Side chains at the interface of a ClpP minibinder

The target is the protease subunit of the ATP-dependent protease ClpP from Weeksellaceae: MTTHEINIYGDIVPFKWYDDGTEFDIESLNSALNSINPESGDEVMVNIHTLGGCTTTAFAIYNKLLNYKTRNGVSLSTRADGYCASSGVIILLAGDKRIGNQYAEPFIHNAWCYTVGNREEHKKTADLLDRVDSQIASLYAERTNISREEALQLMAQDSFVSADEALKYGFYTEFENVYAPENSIVMNSIRSRNAEQRTKKRHYMNKTEKEKKDFFKRVENFLFGEGPKNKILYTAENNELDFFELGEDDTPKIGDKARFDGKPAGESNGGEYLMQNGDTFRFSGEELTEIVEKTDETIEELENIKAENAANVRKIQELKKEIENLKAENLSVSNRLNEATELVKTYQNFAKPIDEDKPRETKKEEGRSEIRGAFLNLKK

The starting design is a 64-residue minibinder: GRIPIGSVRRRGVRLVLYENTDRETLDLVVYDAATGEQLIEAVADDPRTLVEALDVVAFFLASR

Here is the predicted structure of the unmutated complex.
């Protein structure tokens, strides 16, 4: 029997935003589980240090850990290594053995969100939050010694549960002996750094249209899962024509909508696109208005475009190689200039005495600036 | 103003993510695909509120 450890450290997120090591998403869990290879009868120990975050992601982690336990015939244990707050408690409850200590106090609170709207919209949001709280409370009641109603009362207190209460209520199943360590200072420092990184504004207003589209795709994937991607068709030039309402198995038809380069397809290329099958698609606004069937002439044009693209790719590769050679030559010339400069300094140090009637010229930085300027003026 | 960043039509709803330039927020709004009725809206103005907005909408979608 071997114990395999994985760490769930940092903020529980729907997807990584900063990718700076402070975030834990479902792909992080996939990586952690792939890094171990337990045999039947082994133990998997999940070490937890988190201020919480996305409740939906925490439930997904919980379910994936339980499925992993069943599929591999292992025992599943969780340990509060530091903070186990909010959605981190959901993950803690995946363990049949749940190890706390006298310094690890779970933080439990109601679901919340920022909402704007009229009275009816606020009521809809409040009703939804009640359902979220009820789902969390049901999990607590299933996995601990408290009732669903007691769980709702604890969540409403919006406070830390003492370590002794966490054990009594069954959030922990046991304690381990830990020393009151310098780790509390280190953990507070880590918390402060994580909080500082979390307050970094992601100012969406300054993003490019491509970055905004990429961000929305991640939101879509999180909310709906990895379903069929938008139907992407390629023009003769290998540019993307995005039928964002079609699935992978759909065929575009008159009335379907598409974008080119993030803009309505009708607003680029005169609304007209030669496709790789030789057909021509015509758009007005976002809407496909005509499909003109391929002809011998459009097939020939397609072949010419393909040949030109291949030639351009080769030329780009040649230019990239030339750029690298020029960078190396530039560095070599700079090094030789530096060596020549040092030789001149050496020669000046060994030079015969200079006429005392002329003051020795202390070299000014201006001399180097003039030399540098002359070289810059010779740039191509 | 409220400028759409993207939209998707899945599972009987139309979800739209808006950039709200007046409030400097991201507004995540779910509409009934057939009727156009707004079903839920969640607003984000920083990373923490964005996580909560995504969470609330995810729970809404799962509970339909």
């Amino acid at each position: 029997m071997t114990t395999h450890e994985i760490n769930i450290y940092g903020d529980i997120v729907p997807f990584k935003w900063y990718d700076d090591g402070t975030e834990f998403d479902i792909e992080s869990l996939n990586s952690a589980l792939n890094s171990i290879n337990p045999e039947s009868g082994d133990e998997v120990m999940v070490n937890i240090h988190t201020l919480g975050g996305c409740t939906t992601t925490a439930f997904a982690i919980y379910n994936k850990l339980l499925n992993y336990k069943t599929r591999n015939g292992v025992s599943l244990s969780t340990r509060a290594d530091g903070y186990c707050a909010s959605s981190g408690v959901i993950i803690l409850l995946a363990g049949d053995k749940r190890i706390g200590n006298q310094y690890a106090e779970p933080f439990i609170h109601n679901a919340w969100c920022y909402t704007v709207g009229n009275r009816e919209e606020h009521k809809k949001t409040a009703d939804l939050l009640d359902r979220v709280d009820s789902q969390i409370a049901s999990l607590y009641a299933e996995r601990t010694n408290i009732s669903r109603e007691e769980a709702l009362q604890l969540m409403a207190q919006d406070s830390f549960v003492s370590a002794d209460e966490a054990l009594k209520y069954g959030f922990y199943t046991e304690f381990e002996n830990v020393y009151a360590p310098e780790n509390s200072i280190v953990m507070n420092s880590i918390r402060s750094r994580n909080a500082e990184q979390r307050t970094k504004k992601r100012h969406y207003m300054n993003k490019t249209e491509k970055e905004k589209k990429d961000f929305f795709k991640r939101v879509e994937n999180f909310l709906f899962g990895e379903g069929p991607k938008n139907k992407i068709l390629y023009t003769a030039e290998n540019n993307e024509l995005d039928f964002f309402e079609l699935g992978e198995d759909d065929t575009p038809k008159i009335g379907d909508k598409a974008r080119f380069d993030g803009k309505p397809a009708g607003e680029s290329n005169g609304g007209e696109y030669l496709m790789q099958n030789g057909d021509t698609f015509r758009f007005s606004g976002e809407e496909l208005t005509e499909i003109v069937e391929k002809t011998d002439e459009t097939i020939e044009e397609l072949e010419n475009i393909k040949a030109e693209n291949a030639a351009n790719v080769r030329k780009i590769q040649e230019l990239k190689k030339e750029i690298e050679n020029l960078k190396a030559e530039n560095l070599s010339v700079s090094n030789r200039l530096n060596e020549a400069t040092e030789l001149v300094k050496t020669y000046q140090n060994f030079a015969k005495p200079i006429d005392e009637d002329k003051p020795r010229e202390t070299k000014k930085e201006e001399g180097r600036s003039e030399i540098r300027g002359a070289f810059l003026n010779l740039k191509k | 103003g409220r400028i759409p960043i993207g939209s998707v039509r899945r599972r009987g709803v139309r979800l739209v993510l808006y950039e709200n330039t007046d409030r400097e927020t991201l507004d995540l709004v779910v509409y009934d695909a057939a009727t156009g009725e707004q079903l839920i809206e969640a607003v984000a103005d920083d990373p923490r509120t964005l996580v909560e907005a995504l969470d609330v909408v995810a729970f809404f979608l799962a509970s339909r």

The binder's helix lies against target residues G53 to T56, W112 to Y114, and the helix bearing L128. Its strands cover a largely hydrophobic target stretch from F215 to F224. All structures and binding outcomes here are computed predictions rather than measurements. Each round makes a substitution in the working design, the best binder so far.

Round 1. Problem: Binder V43, in the fourth strand, touches target Y114 and V116 and shares a backbone hydrogen bond with Y114. Does V43P enhance affinity over the working design? Solution: No, predicted affinity is diminished. Proline touches target Y114 and T115, but the hydrogen bond disappears, the pose shifts, and contacts elsewhere are lost. Proline has no amide hydrogen and restricts the backbone, which probably spoils the strand pairing.

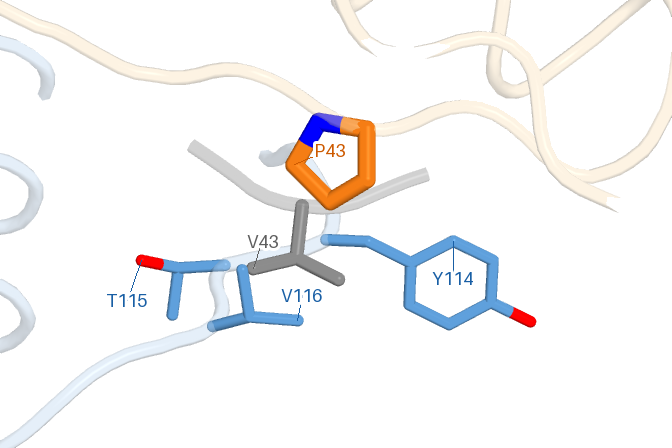
V43P is shown with the old side chain in gray, the new one in orange, and target Y114, T115 and V116 in blue. Each close-up shows one of several predicted models, with close polar atoms joined by dashes; only those that persist from model to model count as bonds in the text.

Round 2. Problem: Binder V8, in the first strand, rests against target F216, E220 and F224. Does V8G make the binder stickier? Solution: No, it is predicted to be less sticky. Glycine only grazes target F216 and E220. Removing the side chain likely leaves the aromatic patch uncovered and may loosen the strand.

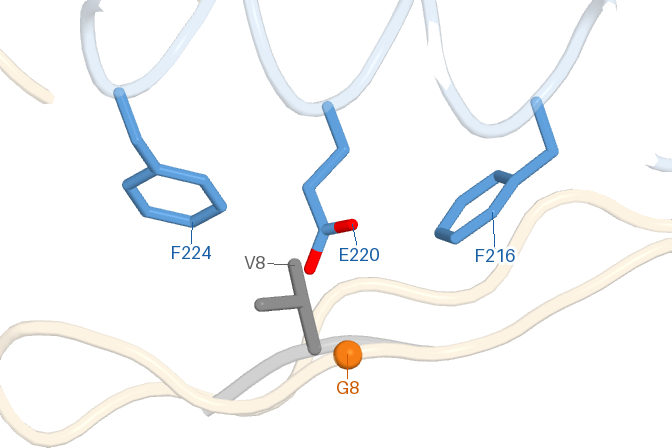
V8G is shown beside target F216, E220 and F224.

Round 3. Problem: Binder L50, in the helix, contacts target W17 and F215. Is it true, as a colleague thinks, that L50V binds more poorly than the working design? Solution: Yes, the prediction agrees. Valine scarcely reaches target F215 and loses W17, while binder R48 leaves target W112. Leucine's extra length seems necessary to reach both rings.

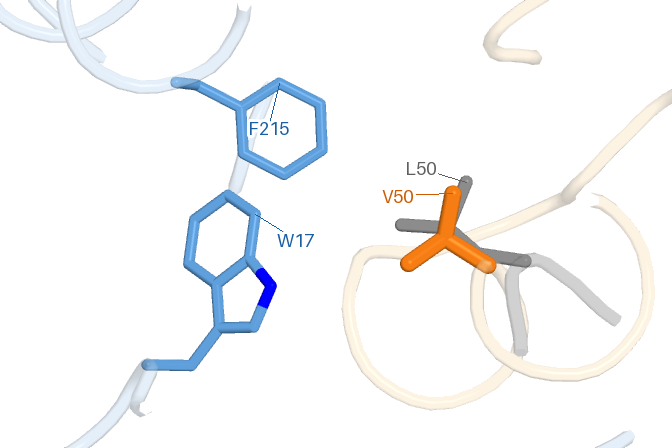
L50V is shown beside target W17 and F215.

Round 4. Problem: Binder E19, in the second strand, touches target M205 and forms a salt bridge with K212. What is your best estimate: does E19Q strengthen, weaken or preserve binding? Solution: It weakens binding, by this computed estimate. Glutamine still touches target M205, but meets K212 through a hydrogen bond. Since the two side chains are similar in size, the lost charge is the likely cause.

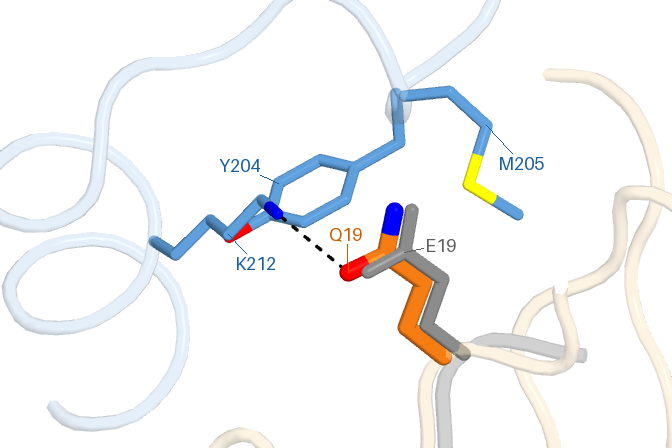
E19Q is shown beside target Y204, M205 and K212.

Round 5. Problem: Binder F59, in the helix, lies against target L128, V132 and Q135. Is F59T likely to gain or lose affinity? Solution: It is predicted to lose affinity. Of those partners, threonine keeps only V132. Elsewhere, binder L54 gains target L223 and binder R48 loses target W112. A small polar side chain probably cannot cover the helical face that the ring spans.

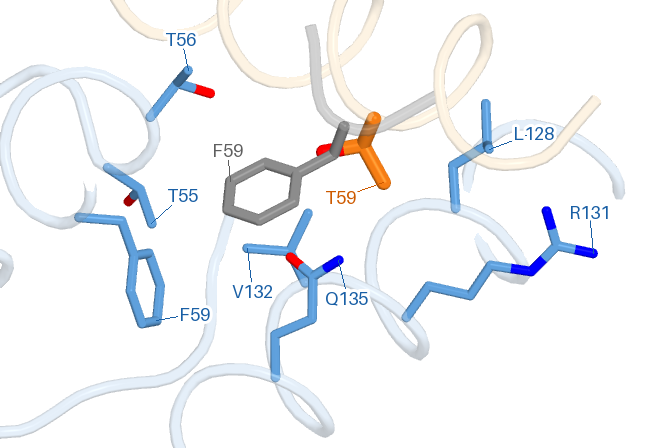
Binder F59T is shown beside target residues including L128, R131, V132 and Q135.

Round 6. Problem: Binder D55, in the helix, touches target C54 and T55 and hydrogen bonds to the backbones and side chains of T55 and T56. Does D55I show enhanced affinity? Solution: No, modelled affinity is diminished. Isoleucine retains only target C54, and binder E37, D45 and R48 also lose contacts. A hydrocarbon side chain presumably leaves the polar groups of the target's threonines without a partner.

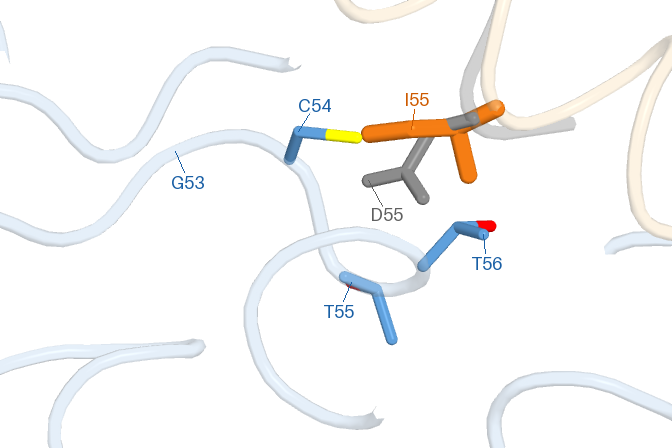
D55I is shown beside target G53, C54, T55 and T56.

Round 7. Problem: Binder D45, in the loop before the helix, touches target Y114. Does D45W make the binder stickier? Solution: No, it is predicted to be about equally sticky. Tryptophan also touches target Y114, and the backbone of binder E41 gains a hydrogen bond to target T115. The large ring finds no additional partner, which may explain why it adds little. D45 stays.

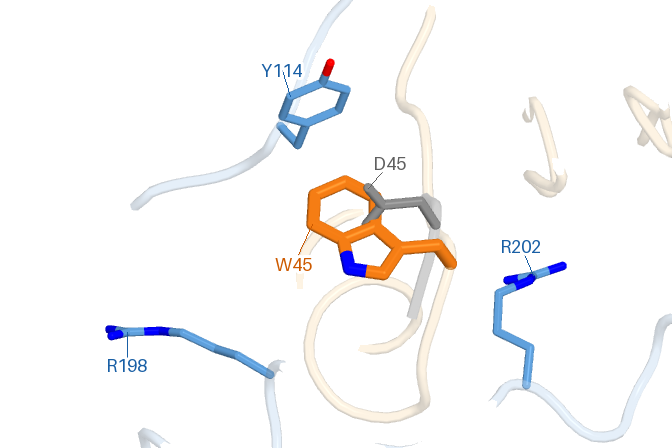
D45W is shown beside target Y114, R198 and R202.

Round 8. Problem: Binder R10, in the first strand, leans on target F224 and hydrogen bonds to its backbone. A colleague expects R10F to bind more poorly; do you agree? Solution: The prediction sides with the colleague. Phenylalanine contacts target F224 and K229, but the hydrogen bond is gone and binder R11 loses its packing against F224. These losses apparently outweigh new contacts, including a salt bridge from binder R9 to target E240. The starting sequence remains the working design.

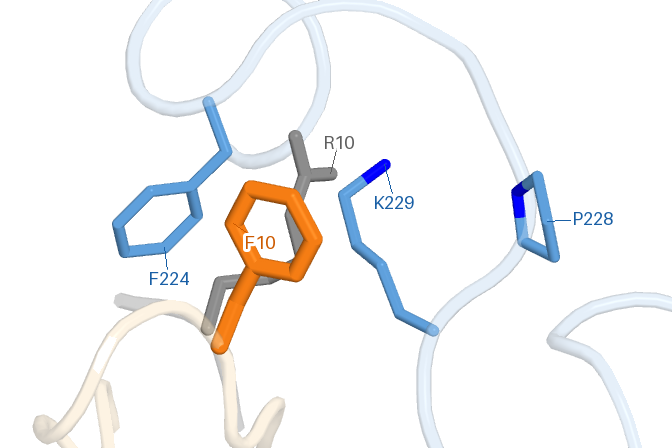
R10F is shown beside target F224, P228 and K229, with the old binder laid onto the new pose.

Round 9. Problem: Binder E52, in the helix, sits against target W112 and C113. Assess whether E52N is likely to gain or lose affinity. Solution: It is predicted to gain affinity. Asparagine keeps both contacts and adds a hydrogen bond to the backbone of target W112, while binder S7 gains one to target E240. The shorter, neutral amide probably suits this stretch of backbone better. E52N enters the working design.

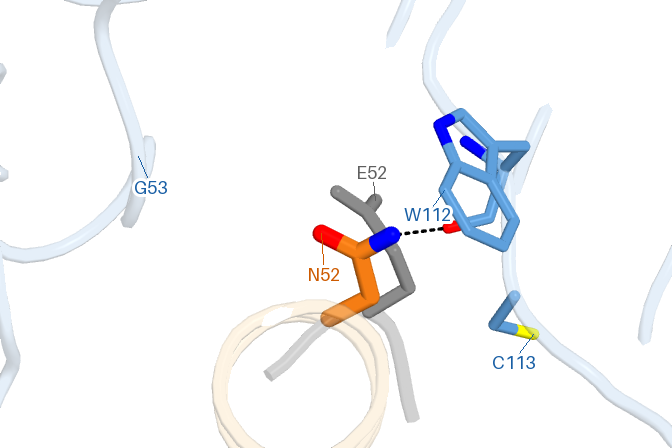
E52N is shown beside target G53, W112 and C113.

Round 10. Problem: Binder V56, in the helix, contacts target C113 and L128. Does V56L enhance affinity over the working design, which now carries E52N? Solution: Yes, predicted affinity is enhanced. Leucine holds both partners and also reaches target L129. Binder F59 trades target T55 and F59 for L128 and R131, and binder N52 loses its packing against target W112 but keeps the hydrogen bond. Leucine likely fills the hydrophobic space better, and it generally favors helices more than valine does. V56L is carried forward.

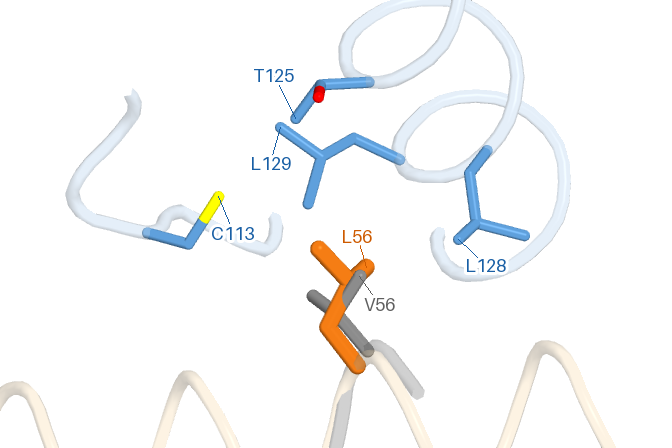
V56L is shown beside target C113, T125, L128 and L129.

Round 11. Problem: Binder D46, in the loop before the helix, touches target K201. Does D46E make the binder stickier? Solution: No, it is modelled as about equally sticky. Glutamate still touches target K201, and binder R11 gains a hydrogen bond to the backbone of target F224. With charge and partner unchanged, the extra length seems to matter little. D46 stays.

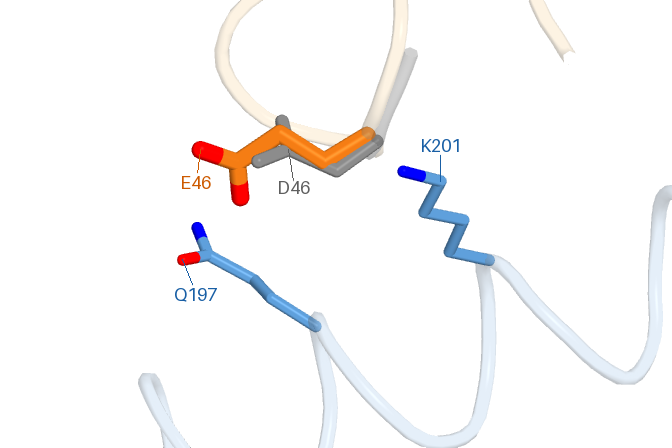
D46E is shown beside target Q197 and K201.

Round 12. Problem: Binder A58, in the helix, nestles against target T56 and F222. Does A58H bind more poorly, as a colleague suspects? Solution: No, predicted binding is comparable. Histidine keeps both partners, hydrogen bonds to target T56 and reaches L223. The contacts alone do not explain why these additions bring no benefit. A58 stays.

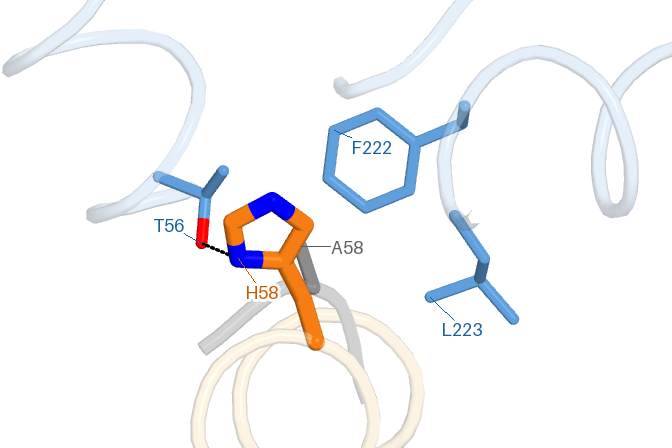
A58H is shown beside target T56, F222 and L223.

Round 13. Problem: Binder S63, near the helix's end, hydrogen bonds to target R131. Would you estimate that S63A strengthens, weakens or preserves binding? Solution: It preserves binding, by this computed estimate. Alanine only brushes target R131, and binder D46 gains a salt bridge with target R198 while binder R10 loses a hydrogen bond to the backbone of target G225. The serine's bond may contribute little, or these changes may offset one another. S63 stays.

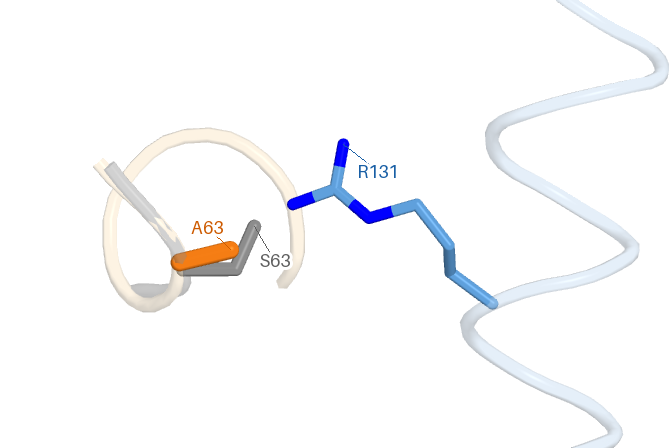
S63A is shown beside target R131.

The best design overall is E52N+V56L, which fares far better than the start in the predictions: GRIPIGSVRRRGVRLVLYENTDRETLDLVVYDAATGEQLIEAVADDPRTLVNALDLVAFFLASR

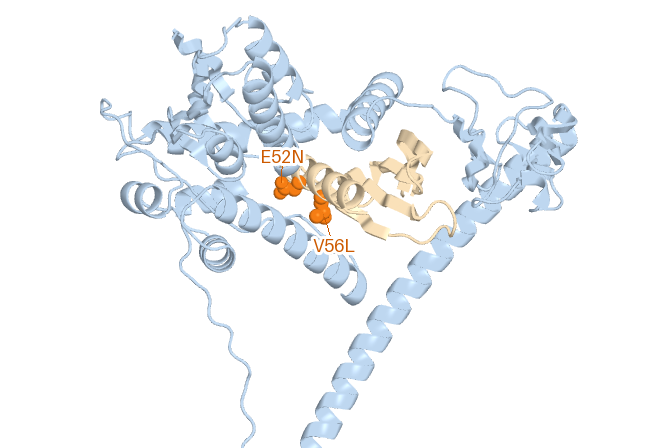
The final complex is shown with the target in pale blue, the binder in pale orange, and the E52N+V56L side chains as orange spheres.

What does this target want from a binder? Along the binder's helix, the predictions favor polar side chains matched to target backbone: N52 for W112, and D55 for T55 and T56. Around them they favor hydrophobic side chains with enough reach: binder L50 against target F215, L56 against L128 and L129, and F59 across L128 to Q135.

On the binder's strands, they favor V8 over the target's aromatic patch, a hydrogen-bonding arginine at position 10, a negative charge at 19 facing target K212, and a strand-compatible residue such as valine at 43. They disfavor shrinking the hydrophobic anchors, putting hydrophobic residues in place of binder R10 or D55, neutralizing E19, or placing proline at 43. Binder positions 45, 46, 58 and 63 tolerate the substitutions tried, with no clear predicted gain.